Substitutions in an antibody Fv modelled against the UPF0235 protein COY05_03170

The starting design is an antibody Fv that rests on a mostly strand-built surface of its target, the UPF0235 protein COY05_03170 from unclassified Candidatus Peregrinibacteria. All structures and binding changes described here are computational predictions, not observations.

Target sequence: MTIDKKIIKISIPSSGYLRIKVIPKSQRTEITEILDDKENGPTYKIKIAAPAEKGKANATLIKFLSKELKIQTEKISIISGKTEHLKLVKISA

Starting design: VH: QVQLQQPGTELVKPGASVKLSCKASGYTFTKYYMHWVKQRPGQGLEWIGHIKVGNDNTNYNEKFKRMATLTVDKSSSTAYMQLSSLTSEDSAVYYCARGLLPLPGAMAYWGQGTSVTVSS VL: EIQMTQTTSSLSASLGDRVTISCRASQDIRMHVNWYQQKPDGTVKLLIYYAELLGSGVPSRFSGSGSGTDYSLTISNLEQEDIATYFCQQGYELPLTFGGGTKLEIK

Numbering runs sequentially along each chain; antibody residues are marked VH or VL, and unmarked residues belong to the target. In CDR-H3, VH Leu101 and VH Pro102 make backbone hydrogen bonds to Arg19 and Ser80 respectively, and together with VH Leu103 they cover Ser80, Leu86, Lys87 and Leu88. VH Arg98 forms a salt bridge with the loop residue Glu39, against which VH Tyr109 also lies. In CDR-L2, VL Tyr50, VL Glu52 and VL Leu53 gather around Tyr17, with VL Tyr50 also reaching Ile79 and VL Glu52 pairing with Lys90.

1. The first mutant changes VH leucine 100 to lysine, at a CDR-H3 position with no lasting hold on the target. Predicted binding improves, and the substitution is kept. The lysine hydrogen-bonds to Asn40, although VH Leu101 loses its contact with Leu86. A long side chain with a charged tip probably suits the polar surface around Glu39 and Asn40 better than leucine does.

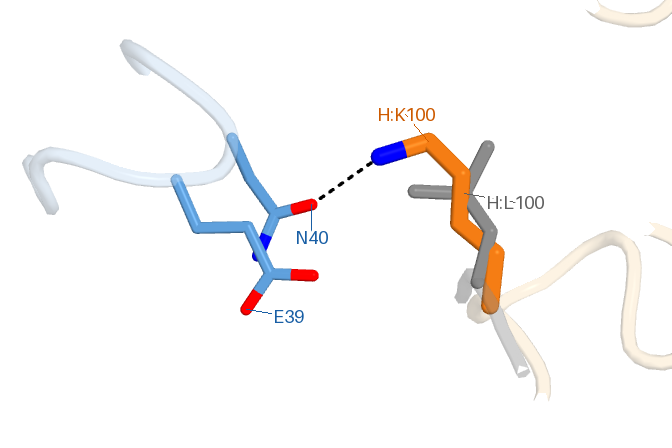
VH leucine 100 to lysine beside Glu39 and Asn40, with the old side chain in gray, the new one in orange and target residues in blue. Here and below, any dashes link polar atoms that lie close in one sampled model; a bond that most other predictions lack is treated as absent in the text.

2. VH leucine 101 to isoleucine is combined with VL leucine 53 to valine; the former leucine bonds to Arg19 through its backbone, and the latter lies against Tyr17. For this binder, the pair is predicted to hinder binding severely, and it is dropped. No reliable placement on the target emerges. Both new residues branch close to the backbone, which might strain the loops, but their effects cannot be separated.

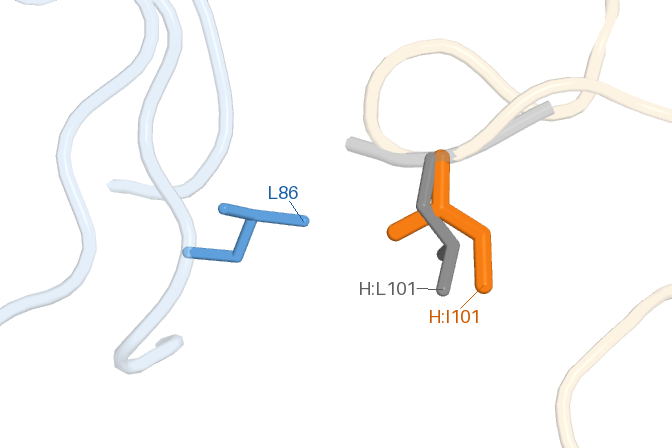
VH leucine 101 to isoleucine, with Leu86.

3. This mutant carries VH lysine 100 to tyrosine, VL tyrosine 50 to phenylalanine and VL leucine 53 to tyrosine. The lysine bonds to Asn40, both VL residues touch Tyr17, and VL Tyr50 also meets Ile79. As a variant of the best design so far, it is a far weaker predicted binder and is set aside. Its position on the target is uncertain, so losing the lysine and crowding Tyr17 remain only possible causes.

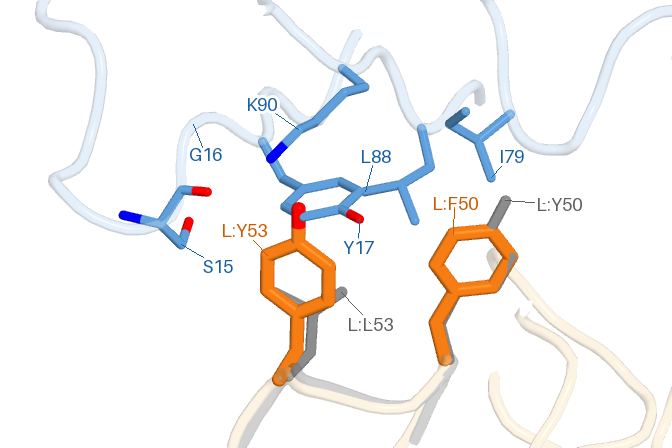
VL leucine 53 to tyrosine and VL tyrosine 50 to phenylalanine, overlaid on the earlier design's pose near Tyr17, Ile79, Leu88 and Lys90.

4. Consecutive CDR-H3 residues change next: VH lysine 100 to asparagine, VH leucine 101 to phenylalanine and VH proline 102 to arginine. The originals bond to Asn40, Arg19 and Ser80 respectively, and the proline also spans Leu86 to Leu88. The modelled interaction suffers greatly, and none is retained. The complex cannot be placed with confidence. Arginine would bring charge and flexibility to a largely hydrophobic patch, though any of these substitutions could be responsible.

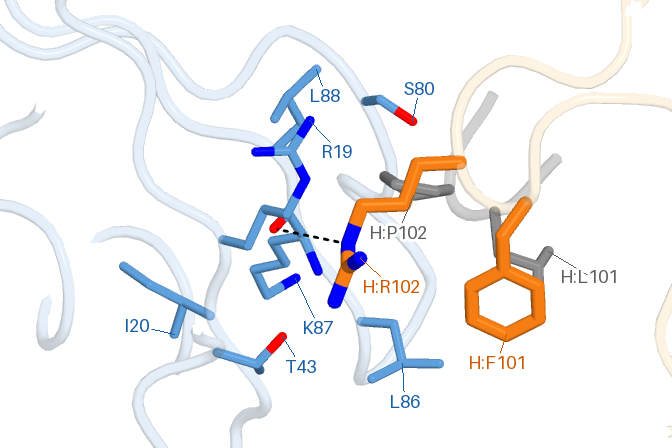
VH proline 102 to arginine and VH leucine 101 to phenylalanine, near Arg19, Ser80, Leu86, Lys87 and Leu88.

5. VL tyrosine 50 to histidine, made alone, replaces the ring that lies against Tyr17 and Ile79. This mutant is predicted to bind about as tightly as the best design so far, which stays in place. Histidine touches the same residues, suggesting that a smaller, more polar ring serves here as well as tyrosine.

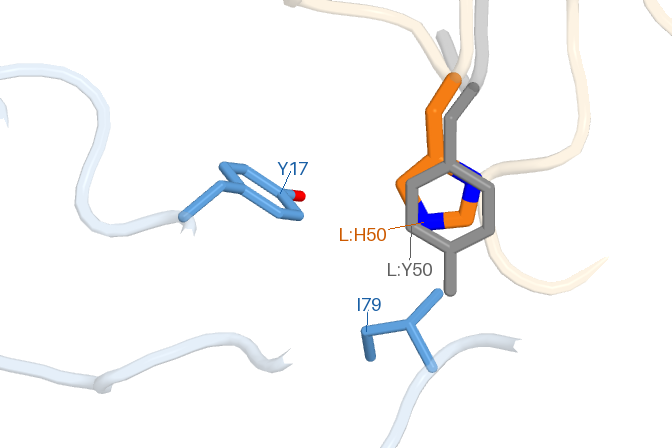
VL tyrosine 50 to histidine, with Tyr17 and Ile79.

6. The next mutant combines VH tyrosine 32 to alanine, VH arginine 98 to leucine, VH leucine 101 to lysine and VH tyrosine 109 to asparagine. VH Tyr32 grazes Glu39, VH Arg98 forms a salt bridge with it and VH Tyr109 rests on it, while VH Leu101 bonds to Arg19. Predicted binding suffers badly, and the set is discarded. No dependable arrangement of the complex is found. Stripping away the partners of Glu39 is a plausible cause, but the new lysine may also contribute.

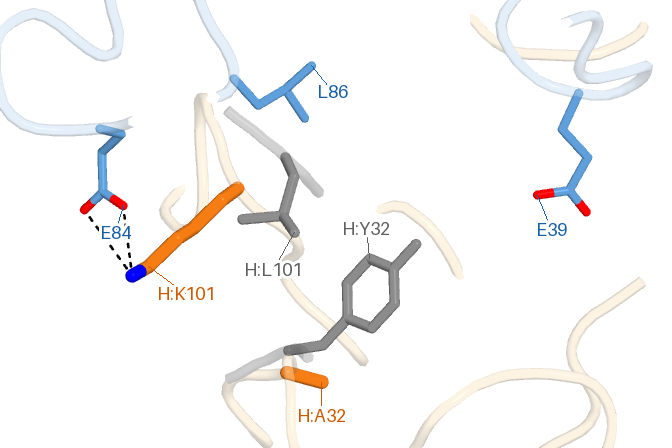
VH leucine 101 to lysine and VH tyrosine 32 to alanine, with Glu39, Glu84 and Leu86.

7. VH leucine 101 to tyrosine accompanies VL serine 56 to threonine. The leucine holds the backbone bond to Arg19, and the serine only brushes Lys38 and Glu39. Together they hinder binding in the model and are not kept. The tyrosine preserves the bond and touches Leu86, the threonine skims only Glu39, and VH Pro102 loses contact with Lys87. The large ring may nudge the neighbouring proline, although the threonine cannot be excluded.

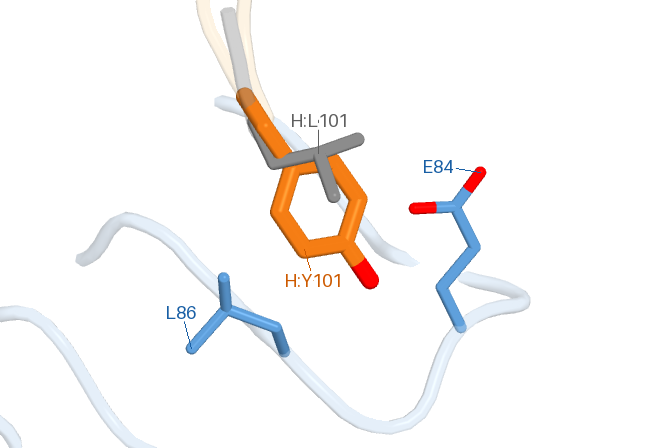
VH leucine 101 to tyrosine, with Glu84 and Leu86.

8. VH leucine 101 to proline, at the backbone bond to Arg19, is paired with VL tyrosine 50 to histidine, at the contact with Tyr17 and Ile79. The result is a stronger predicted binder than the best design so far, and both substitutions go forward. The contacts are unchanged. Since the histidine alone is neutral in mutant 5, the gain probably comes from the proline, which may stiffen CDR-H3 in its bound shape while leaving its carbonyl free to accept the hydrogen bond.

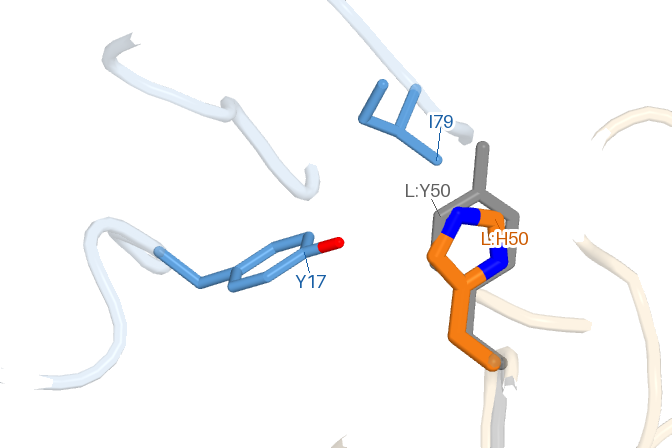
VL tyrosine 50 to histidine, shown against Tyr17 and Ile79.

9. This mutant changes VH alanine 106 to valine in CDR-H3, VL arginine 30 to lysine in CDR-L1 and VL tyrosine 92 to lysine in CDR-L3. None of the old residues touches the target consistently. The computed interaction benefits, and all are adopted. The new residues also stay clear of the target, so their contacts do not explain the gain; an indirect effect on loop shape is possible.

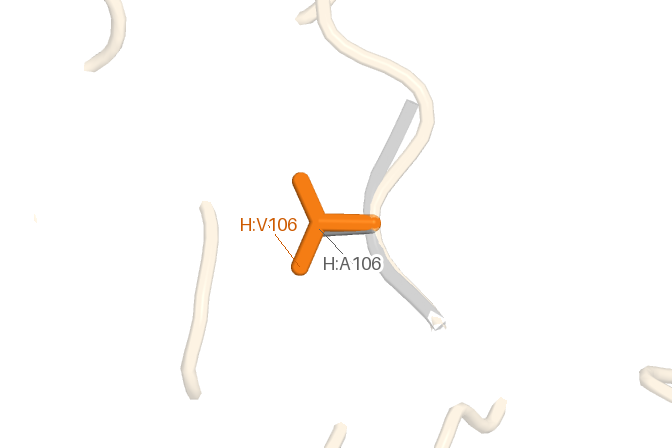
VH alanine 106 to valine, with no target residue near enough to draw.

10. VH lysine 100 to isoleucine is made along with the reversions VH proline 101 to leucine, VH valine 106 to alanine and VL histidine 50 to tyrosine. By now the lysine forms a salt bridge with Glu39 besides bonding to Asn40, and the proline touches Leu86 as well as Arg19. The valine makes no steady contact, and the histidine meets Tyr17 and Ile79. This mutant is predicted to bind much less tightly than the best design so far and is rejected. Isoleucine engages neither Glu39 nor Asn40, while the other positions keep their contacts. That loss agrees with mutant 1, but giving up the proline and valine may add to the cost.

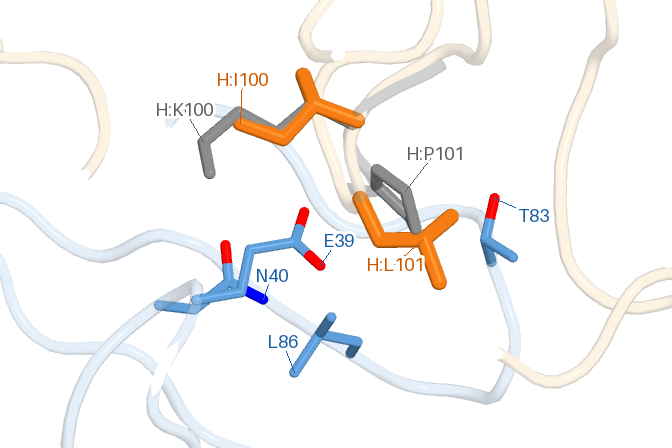
VH proline 101 to leucine and VH lysine 100 to isoleucine, near Glu39, Asn40 and Leu86.

11. The substitutions here are VH tyrosine 32 to phenylalanine, VH lysine 52 to arginine, VH glycine 105 to leucine and VL leucine 96 to alanine. The tyrosine grazes Glu39, the lysine in CDR-H2 just reaches Glu84, and the others have no stable contact. Predicted binding improves, and the whole set is carried forward. VH Arg52 forms a salt bridge with Glu84, whereas the other new residues make no steady contact. Arginine's longer reach and broad charged group offer a likely explanation, though it is not tested alone.

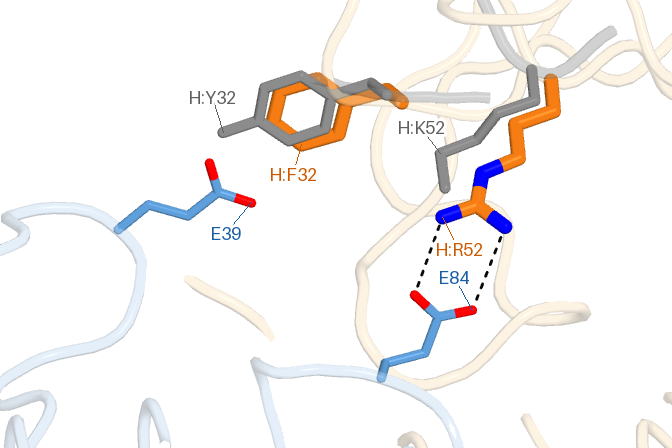
VH lysine 52 to arginine and VH tyrosine 32 to phenylalanine, with Glu39 and Glu84.

12. VH tyrosine 109 to tryptophan is joined by VL glutamate 52 to histidine. The tyrosine rests on Glu39; the glutamate lies against Tyr17, hydrogen-bonds to it and forms a salt bridge with Lys90. The combination is predicted to hinder binding greatly and is abandoned. Tryptophan hydrogen-bonds to Glu39, and histidine keeps the Tyr17 contacts but loses the salt bridge. The missing negative charge is the most evident suspect, although the bulkier tryptophan may share the blame.

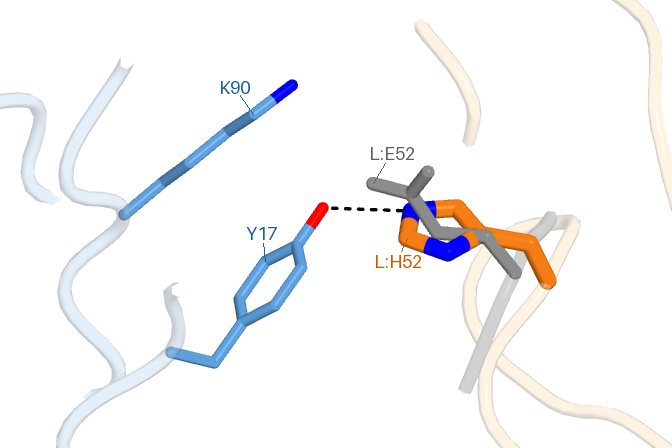
VL glutamate 52 to histidine, with Tyr17 and Lys90.

13. VL serine 56 to histidine alters a CDR-L2 residue that now rests against Glu39. In the model the mutant is about as effective a binder as the best design so far, so the serine stays. Histidine touches Lys38 and Glu39 and hydrogen-bonds to the backbone of Lys38. These additions bring no evident gain, perhaps because they merely replace interactions with water.

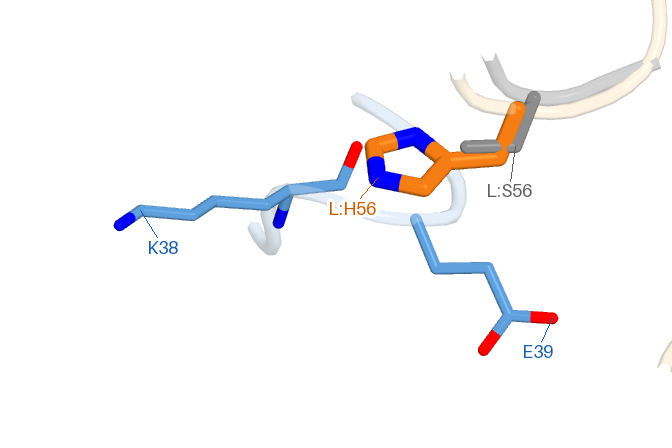
VL serine 56 to histidine, with Lys38 and Glu39.

14. VH leucine 103 to phenylalanine, where the leucine covers Ser80 and Leu88, comes with VL serine 56 to leucine, beside Glu39. The predicted interaction suffers, and neither is kept. Both new residues touch the same partners as before, so the contacts leave the loss unexplained. The ring may fit less well, or leucine may be a poor neighbour for a carboxylate.

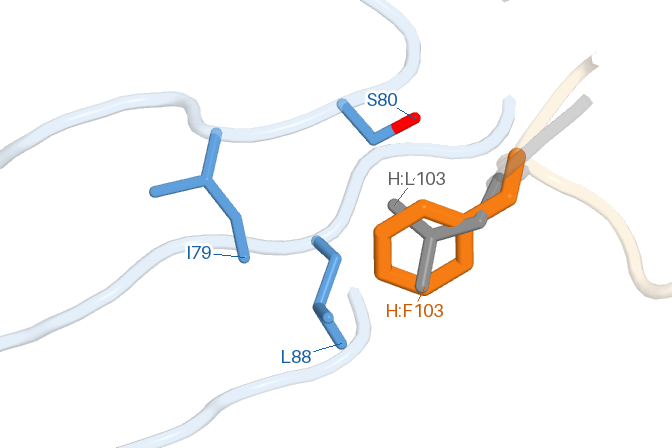
VH leucine 103 to phenylalanine, with Ile79, Ser80 and Leu88.

15. VH proline 101 to tyrosine, made alone, replaces the residue whose backbone bonds to Arg19. The mutant is predicted to bind less tightly than the best design so far, and the proline remains. Tyrosine keeps that bond, adds another to Glu84 and lies against Glu84 and Leu86, but VH Pro102 loses contact with Leu88. As in mutant 7, a ring here appears to unsettle its neighbour, and the loop probably loses rigidity too.

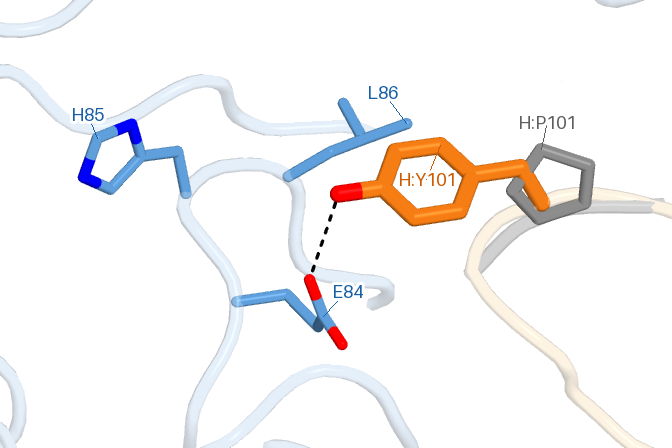
VH proline 101 to tyrosine, with Glu84, His85 and Leu86.

The best design overall is mutant 11, which accumulates the substitutions of mutants 1, 8, 9 and 11. It is predicted to bind far better than the start, with a confidently modelled interface.

Final design: VH: QVQLQQPGTELVKPGASVKLSCKASGYTFTKFYMHWVKQRPGQGLEWIGHIRVGNDNTNYNEKFKRMATLTVDKSSSTAYMQLSSLTSEDSAVYYCARGKPPLPLVMAYWGQGTSVTVSS VL: EIQMTQTTSSLSASLGDRVTISCRASQDIKMHVNWYQQKPDGTVKLLIYHAELLGSGVPSRFSGSGSGTDYSLTISNLEQEDIATYFCQQGKELPATFGGGTKLEIK

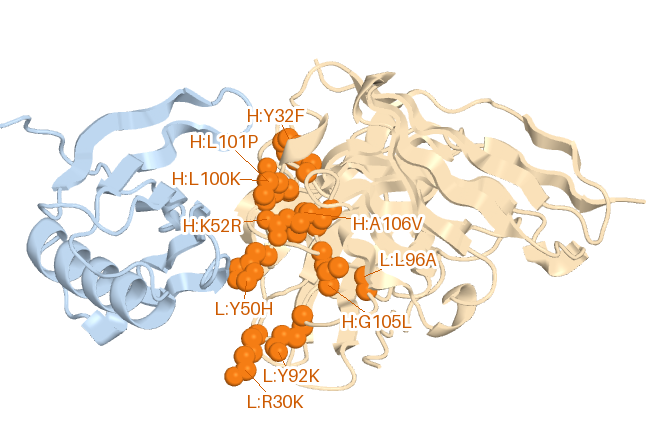
The final complex, with the target in pale blue, the binder in pale orange and side chains that differ from the start as orange spheres.

Against this target, the predictions favor a compact, hydrophobic CDR-H3 tip flanked by complementary charges. VH Pro101 and VH Pro102 supply backbone bonds to Arg19 and Ser80, and VH Pro102 and VH Leu103 cover the patch from Ser80 to Leu88. Long, positive side chains suit the acidic loops: VH Arg98 and VH Lys100 at Glu39, the lysine also reaching Asn40, and VH Arg52 at Glu84. VH Tyr109 and the small VL Ser56 lie alongside Glu39. Around Tyr17, the favored arrangement is histidine or tyrosine at VL 50, leucine at VL 53 and, at VL 52, a glutamate that also pairs with Lys90.

The predictions argue against bulky rings at the CDR-H3 tip, most clearly at VH 101, and against removing the charged partners of Glu39 or Lys90, though that evidence comes from combined substitutions. Extra contacts alone do not ensure better predicted binding, especially when they come at the expense of how the tip sits on the strands.